Engineer: A lone tryptophan sits among the many charged residues of this site on the antibiotic biosynthesis monooxygenase from Aquisalinus. The binder is an antibody Fv, numbered sequentially along each chain.

Target: MSFAVLYQWKVDPDRIADFRLAWRELTKGFIEECGGMGSRLHHTKDGWWAAYARWPDEESRDKARLSEAYVDASTVMKEVVLERRPEITMIITDDLLTQTHHGVE

Starting design: VH: QVQLQQPGAELVKPGASVKLSCKASGYTFTDYYMNWVKQRPGQGLEWIGNIYPYTGFTNYNEKFKRKATLTVDTSSSTAYMQLSSLTSDDSAVYYCVRLLDSKTLISYWGQGTLVTVSA VL: DIVMTQAAPSVSVTPGESVSISCRSSKSLADINGNSKVYWFLQRPGQSPQLLIYRVSKRASGVPDRFSGSGSGTAFTLRISRVEAEDVGVYYCLQRTQDTATFGAGTKLELK

Predicted complex (target, then binder):
Amino acid sequence: MSFAVLYQWKVDPDRIADFRLAWRELTKGFIEECGGMGSRLHHTKDGWWAAYARWPDEESRDKARLSEAYVDASTVMKEVVLERRPEITMIITDDLLTQTHHGVE
Amino acid sequence: QVQLQQPGAELVKPGASVKLSCKASGYTFTDYYMNWVKQRPGQGLEWIGNIYPYTGFTNYNEKFKRKATLTVDTSSSTAYMQLSSLTSDDSAVYYCVRLLDSKTLISYWGQGTLVTVSA
Amino acid sequence: DIVMTQAAPSVSVTPGESVSISCRSSKSLADINGNSKVYWFLQRPGQSPQLLIYRVSKRASGVPDRFSGSGSGTAFTLRISRVEAEDVGVYYCLQRTQDTATFGAGTKLELK
């Protein structure tokens, strides 16, 4: 639990529902098949969409990009994304993140 | 199926404010931008702004930044536009609009609210 | 701050003939994939606007194939072939770049 990535996208405003669905499906596939350790999707103050994703290591994340099992979700993501910022790769040094109250209670 | 319901008319005095409503039904209200459009009698369409109801994120045409305030009540699936400091230039029909449904390939327009600013 | 210009405030056409309506943007509307979000609407007298064309060239549901759209960059055109009486009204272009939108001033179609 030492690796994280920040992704940032500008999304077609008429296709945000398609983007969010595709993001959820792709993320579920990463967790189930590729060792992904969860992610959060955010709508930023400047109108972008950002995801913070955790991985066991960079190799696991890089292998996930080669997975064919999730082509449909990735294809939709590519259709609706207008711009990307460079991703930021990070090593987690301290983890004090708490559970949110938005989950199943 | 998809419907955007607006009151037919509002009569208001100069200098006052008015809050226009748009009740949405037949779709997941929070998933799609709601747009607002102005049309003065005998004139063209002007885009005022929009709001993404899930997050409350708004965008405005610069011309309307100090005139219009867009809000939502997600529990009632209702979008609102408040117009402030009304003048005769604000007399118009105001539409709420979903510009494109990517599955049905049509746009959805409310019937419009006629705002009349009169002393 | 994108301005959309419809240079012709009106056009007249003989029924059965073709007409083109132009729209120009103040800056390129092409995204990084080369796609543009340009829409065309028709407002018939006494009615709400109706979507005709989305994403430059794609017809909305129920729109006859005599309506077609084209263009790229800063210049966009709506073509109406075999014009009919029901085509009378005001035509608006709309740009929808990212989160904001802007209408052109409109072009009124009249029959000779």

How do they meet?

Analyst: All structures and binding outcomes here are computed predictions, not measurements. That tryptophan, target W49, joins target I16 and H43 against heavy-chain Y52. The light chain meets the target loop carrying D12, P13 and D14, and the strand residues K10, L82 and E83. Each round modifies the template, meaning the best design so far.

Engineer: What happens in round one, with heavy-chain Y32R/Y52K/F57Y and light-chain Y39F?

Analyst: The set is predicted to destabilize the complex severely. In the template, the three heavy-chain rings cover target residues including A17, H43 and W49, and light-chain Y39 hydrogen bonds to target D14. The variant has no reliable placement, so its contacts are unknown.

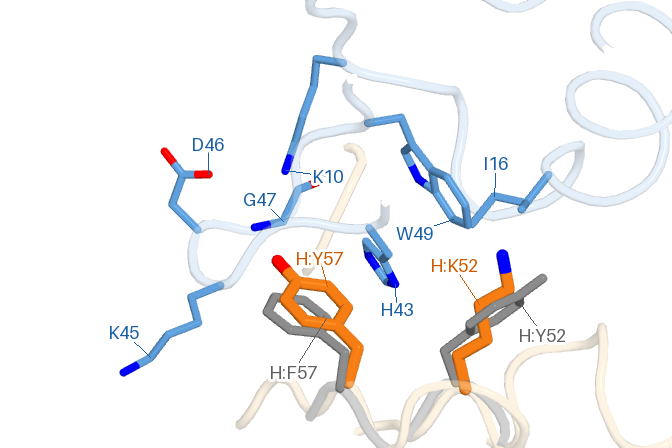
Heavy-chain Y52K/F57Y laid onto the earlier pose near target H43 and W49, with old side chains gray, new ones orange and target residues blue. Throughout, dashed lines are the polar contacts of just the one model drawn; only those that persist from model to model count as bonds in the text.

Engineer: And heavy-chain D31E/T55K/F57W with light-chain Y39L?

Analyst: The modelled interaction gets far weaker. The substitutions alter heavy-chain D31's salt bridge to target R20, the heavy-chain T55 and F57 contacts with target H43, and the light-chain hydrogen bond to target D14. Larger side chains may crowd the histidine, but the new pose is too uncertain to tell.

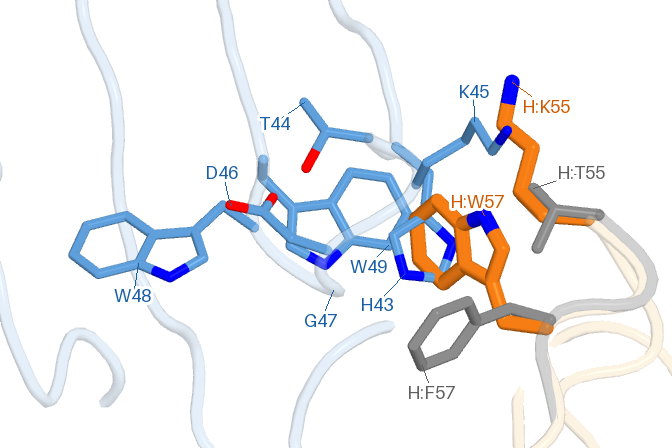
Heavy-chain T55K/F57W laid onto the earlier pose near target H43, D46 and W49.

Engineer: Round three pairs heavy-chain Y54G, in CDR-H2, with light-chain Q98V, in CDR-L3.

Analyst: This is predicted to improve binding, and both enter the template. The glycine gives up packing against target R20. The valine loses a hydrogen bond to target E83 but keeps touching K10 and reaches L82, a natural partner for a nonpolar side chain. Elsewhere, heavy-chain F57 gains target K45 and light-chain R55 forms a salt bridge with target D12. Either substitution could be responsible.

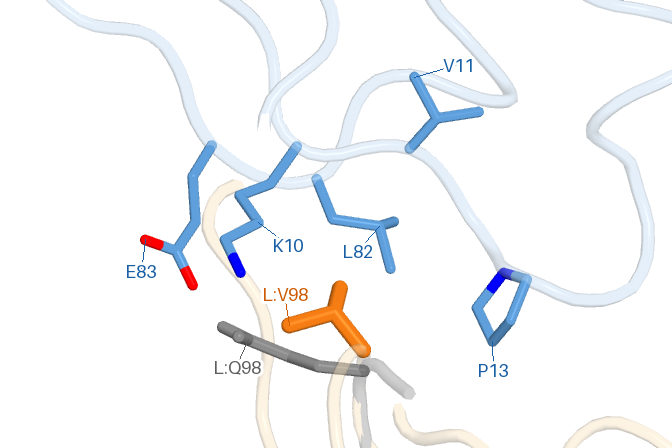
Light-chain Q98V with target K10, L82 and E83.

Engineer: What about heavy-chain Y32L/L99I?

Analyst: It is predicted to impair binding, so the template stays. The CDR-H1 tyrosine rests against target A17, which leucine only grazes, and the CDR-H3 isoleucine loses an already faint contact with target D14. The broad ring may cover the target helix better.

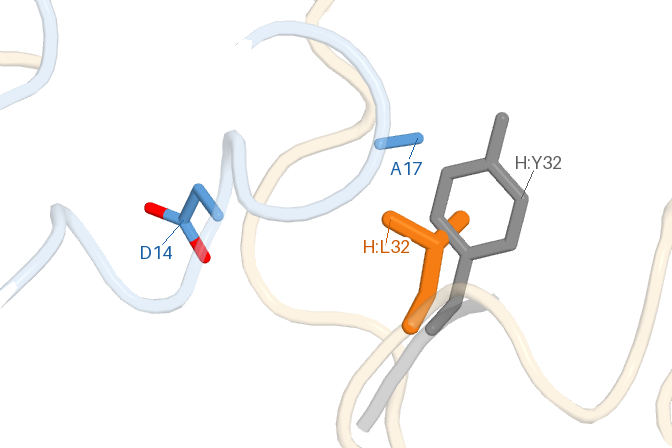
Heavy-chain Y32L beside target D14 and A17.

Engineer: How does heavy-chain S102G with light-chain D99T fare?

Analyst: The modelled interaction becomes much weaker. Heavy-chain S102 lies against target R15 and hydrogen bonds to D18, whereas glycine, lacking a hydroxyl, hardly reaches either. The neutral threonine forfeits light-chain D99's salt bridge to target K10. Both polar losses plausibly contribute.

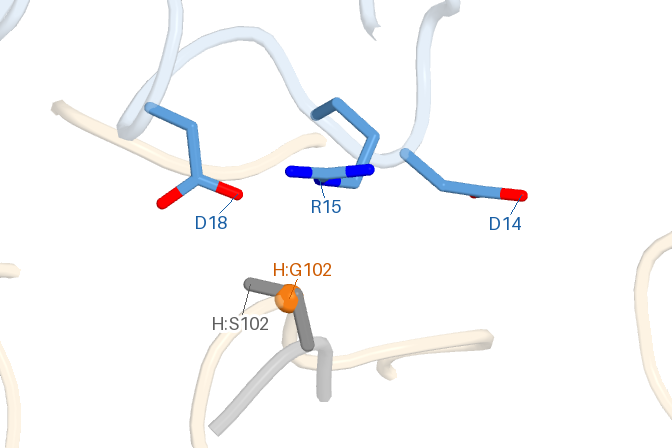
Heavy-chain S102G with target D14, R15 and D18.

Engineer: Round six brings heavy-chain L99S and light-chain D31F.

Analyst: Together they are predicted to destabilize the complex greatly. The phenylalanine meets target L82 as the aspartate did, and the serine stays at the fringe of the interface. Light-chain R55 loses its salt bridge to target D12, but CDR-L1 gains contacts with target E79 and R84, so the contacts don't explain a drop this large.

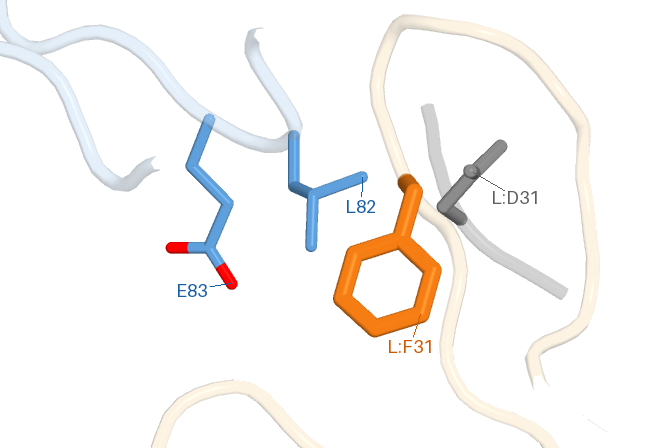
Light-chain D31F beside target L82 and E83.

Engineer: And heavy-chain Y33P with light-chain Y39R?

Analyst: Binding is predicted to be badly impaired, and no dependable pose emerges. In the template, heavy-chain Y33 covers target P13 and I16. Proline removes that aromatic ring and constrains the backbone. Arginine could complement target D14 in charge, but its own effect can't be separated.

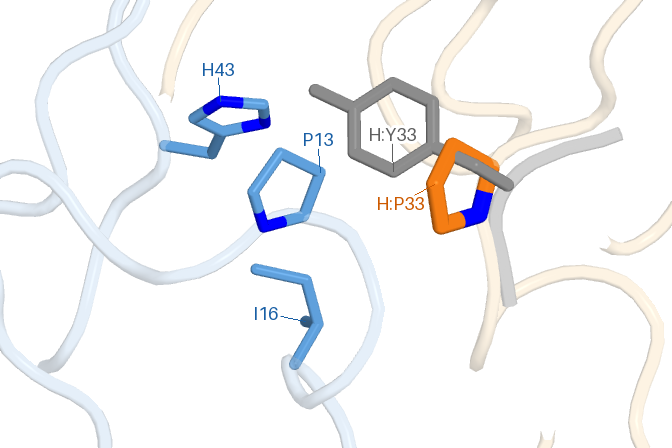
Heavy-chain Y33P with target P13, I16 and H43.

Engineer: What comes of heavy-chain L100S with light-chain Y39F?

Analyst: The modelled interaction gets weaker. Both original residues engage target D14, the leucine by packing and the tyrosine by a hydrogen bond, and both replacements merely brush it. Serine is smaller and phenylalanine has no hydroxyl, so the pair probably loosens the hold on that aspartate.

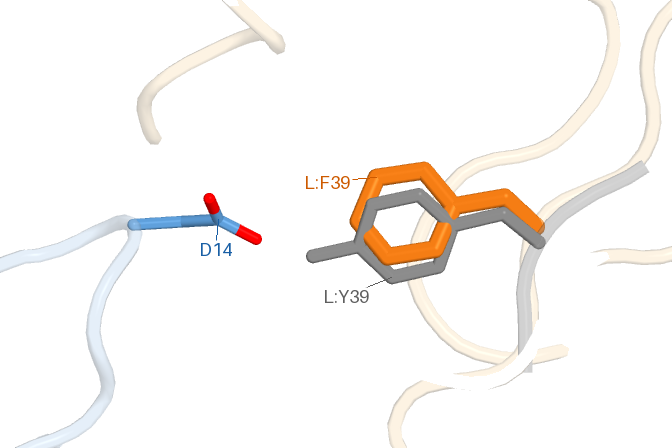
Light-chain Y39F beside target D14.

Engineer: Round nine is light-chain I32D/R96N.

Analyst: It is predicted to stabilize the complex, and both substitutions carry forward. Where the CDR-L1 isoleucine simply touched target L82, the aspartate packs against L82 and E83, makes a backbone-to-backbone hydrogen bond with L82, and bonds to the backbone of target R84. That grip on the strand may outweigh both the like charge of target E83 nearby and the salt bridge to target D14 that asparagine gives up, though neither substitution appears alone.

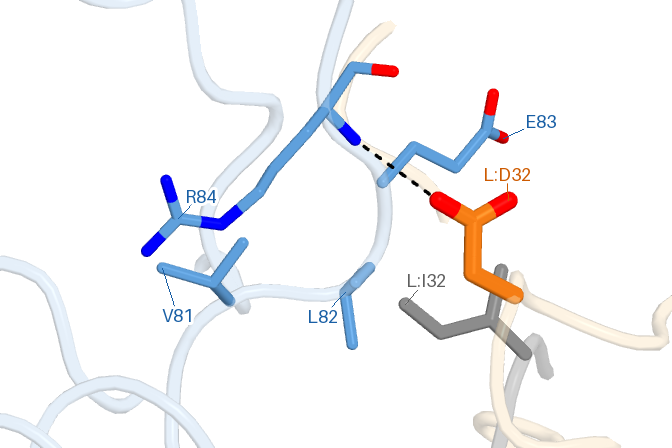
Light-chain I32D with target L82, E83 and R84.

Engineer: Then heavy-chain Y33Q with light-chain D32N?

Analyst: That is predicted to impair binding sharply. Glutamine removes the ring lying on target P13, and asparagine neutralizes the residue bonded to the target strand. Although asparagine could in principle keep those bonds, the variant can't be placed well enough to check.

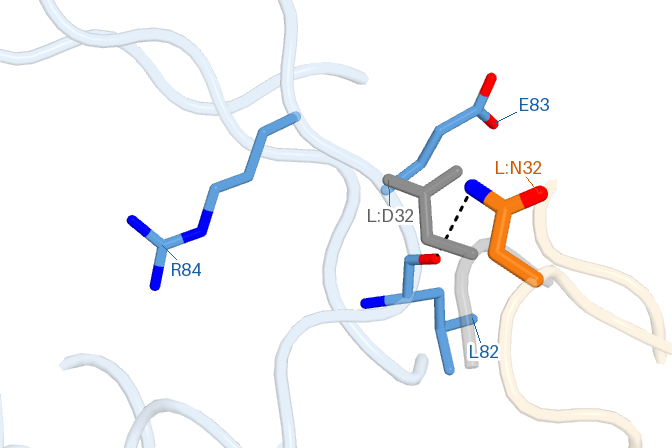
Light-chain D32N near target L82, E83 and R84.

Engineer: What do heavy-chain Y52F and light-chain V98R do?

Analyst: Predicted binding is essentially unchanged, and the template stays. Phenylalanine keeps the packing against target I16, H43 and W49 while losing the hydrogen bond to R20, which suggests the hydroxyl is dispensable. The arginine drops valine's contact with target K10 and finds no lasting partner, while light-chain N33 gains a bond to the backbone of target K78.

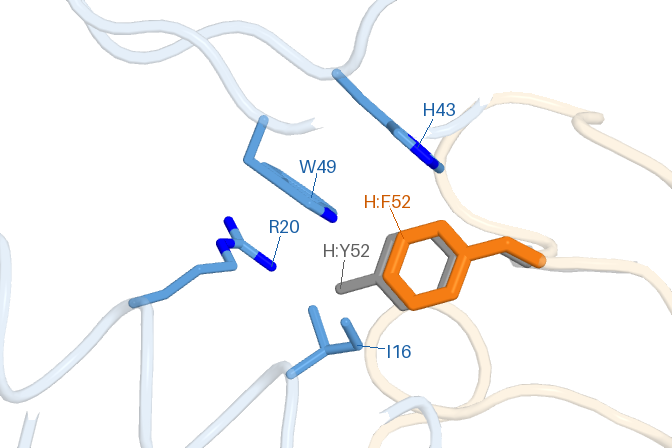
Heavy-chain Y52F with target I16, R20, H43 and W49.

Engineer: Round twelve combines heavy-chain Y52H/L100V with light-chain D32G/Y39L.

Analyst: The complex is predicted to be strongly destabilized. The substitutions disturb the aromatic packing at target W49, the contacts around target D14 and the residue bonded to the target strand. With no trustworthy pose, the loss can't be assigned among them.

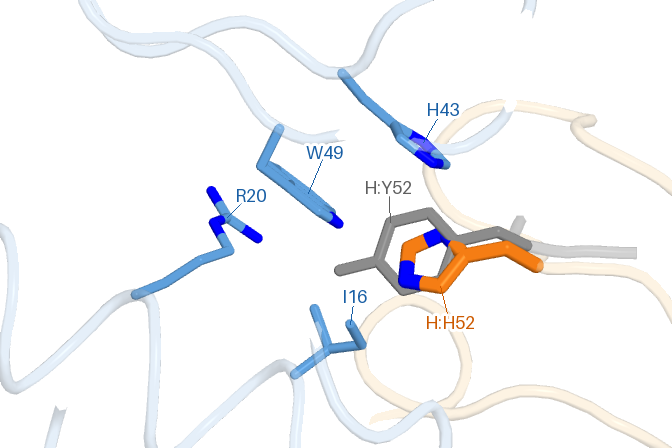
Heavy-chain Y52H near target I16, R20, H43 and W49.

Engineer: And heavy-chain S102R with light-chain D32S/Y39F/D99M?

Analyst: The modelled interaction is far weaker, with the new geometry unresolved. Arginine puts a long positive side chain where serine lay against target R15, which may cause repulsion. The light chain also loses the hydroxyl that bonds to target D14 and the aspartate beside target R84.

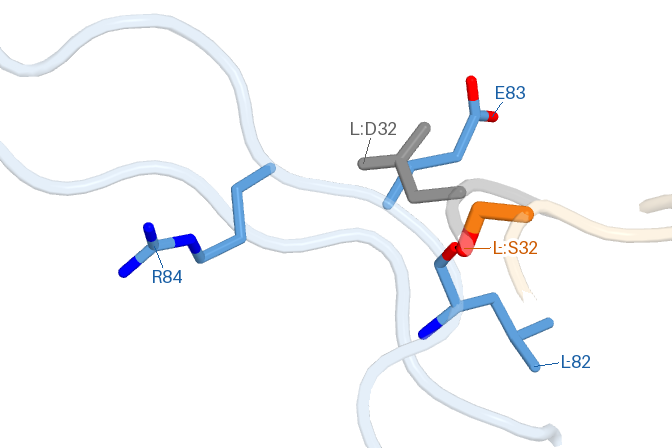
Light-chain D32S with target L82, E83 and R84.

Engineer: How about heavy-chain Y33D with light-chain D31P?

Analyst: The pair is predicted to impair binding heavily. The original residues rest on target P13 and L82 respectively, and the variant has no credible placement. Aspartate brings negative charge toward an acidic target loop, and proline might distort CDR-L1 next to its backbone bonds.

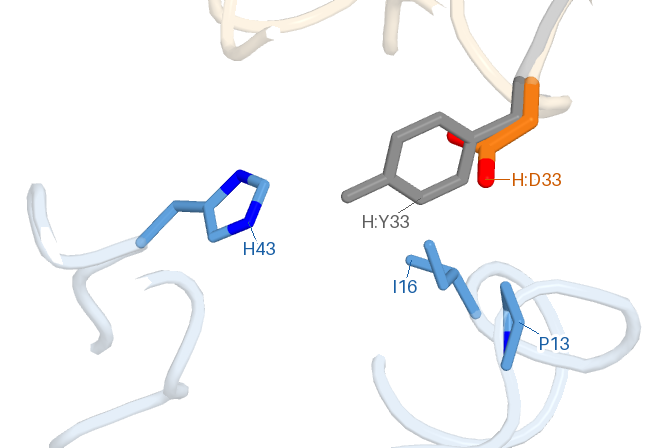
Heavy-chain Y33D near target P13, I16 and H43.

Engineer: Round fifteen has heavy-chain Y32M and light-chain D31E.

Analyst: These are predicted to destabilize the complex. Methionine only skims target A17, where tyrosine packed. Glutamate still touches target L82 but carries its charge close to target E83, and neighboring light-chain D32 loses its packing on target L82 and its bond to the R84 backbone. The longer acid may unsettle the loop.

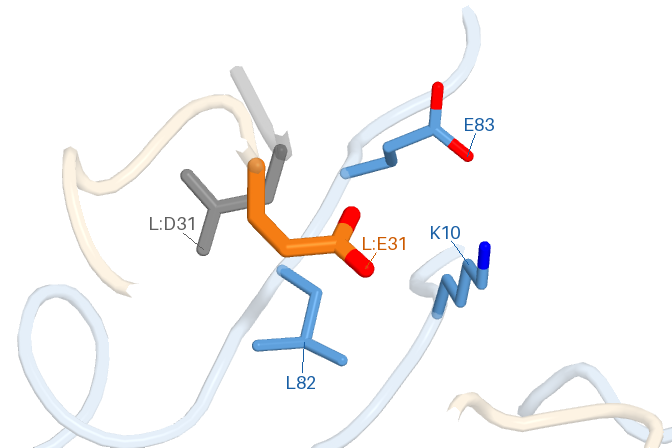
Light-chain D31E with target K10, L82 and E83.

Engineer: What of heavy-chain L105G with light-chain A30L/Y39K/V98R?

Analyst: The modelled interaction gets stronger, and all four join the template. Lysine replaces tyrosine's hydrogen bond to target D14 with a salt bridge. The other three new residues make no stable target contact, so valine's packing on target K10 goes. New hydrogen bonds link light-chain N96 to target D14, light-chain N33 to the target K78 backbone, and heavy-chain S102 to target R15, while light-chain K37 loses its salt bridges to target D12 and D14. The new lysine is a plausible cause, but it isn't isolated.

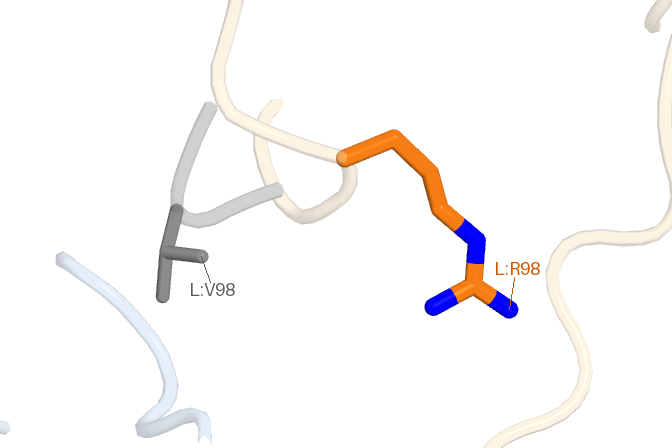
Light-chain V98R, with the old binder laid onto the new pose and no target residue close enough to draw.

Engineer: And heavy-chain L99G with light-chain D99E?

Analyst: This is predicted to impair binding greatly. Glutamate keeps the charge yet loses aspartate's salt bridge to target K10, so length may matter. The glycine grazes target D14 just as leucine did, though it could make CDR-H3 more flexible. Light-chain T97 also loses contact with target L82.

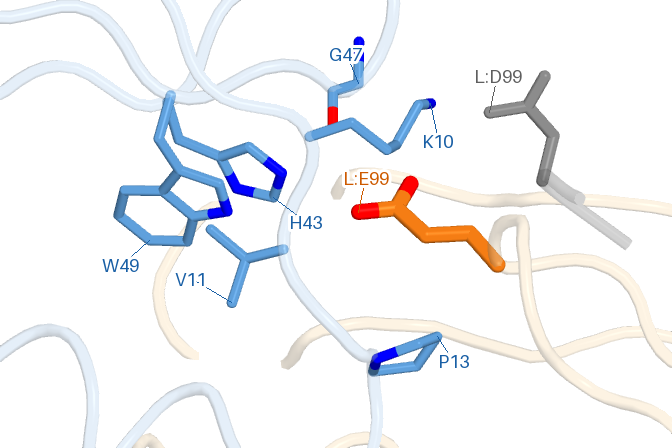
Light-chain D99E near target K10, G47 and W49.

Engineer: Which design comes out best overall?

Analyst: The template from round sixteen, which is predicted to bind far better than the start. It carries heavy-chain Y54G/L105G and light-chain A30L/I32D/Y39K/R96N/Q98R.

Final design: VH: QVQLQQPGAELVKPGASVKLSCKASGYTFTDYYMNWVKQRPGQGLEWIGNIYPGTGFTNYNEKFKRKATLTVDTSSSTAYMQLSSLTSDDSAVYYCVRLLDSKTGISYWGQGTLVTVSA VL: DIVMTQAAPSVSVTPGESVSISCRSSKSLLDDNGNSKVKWFLQRPGQSPQLLIYRVSKRASGVPDRFSGSGSGTAFTLRISRVEAEDVGVYYCLQNTRDTATFGAGTKLELK

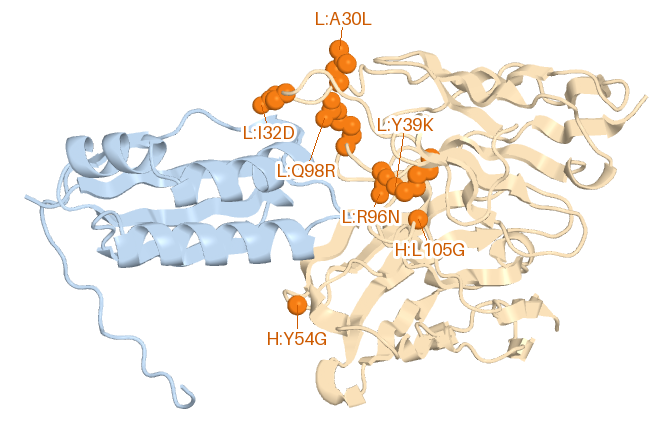
The whole final complex, with the target pale blue, the binder pale orange and side chains that differ from the start as orange spheres.

Engineer: So what does this target want from a binder?

Analyst: The predictions favor heavy-chain aromatic rings: Y32 on target A17, Y33 on target P13 and I16, tyrosine or phenylalanine at 52 against target W49, and F57 beside target H43. Around target D14 they favor light-chain K39 and N96 as polar partners, with heavy-chain L100 packing alongside and the small heavy-chain S102 by target R15. They also favor short acids in the light chain, with D31 and D32 along the strand at target L82 and D99 paired with target K10.

Since substitutions always come in groups, each preference is an inference. On that footing, the predictions argue against stripping those rings, putting nonpolar residues at light-chain 39, lengthening the light-chain aspartates at 31 and 99, or shrinking heavy-chain L99, L100 and S102.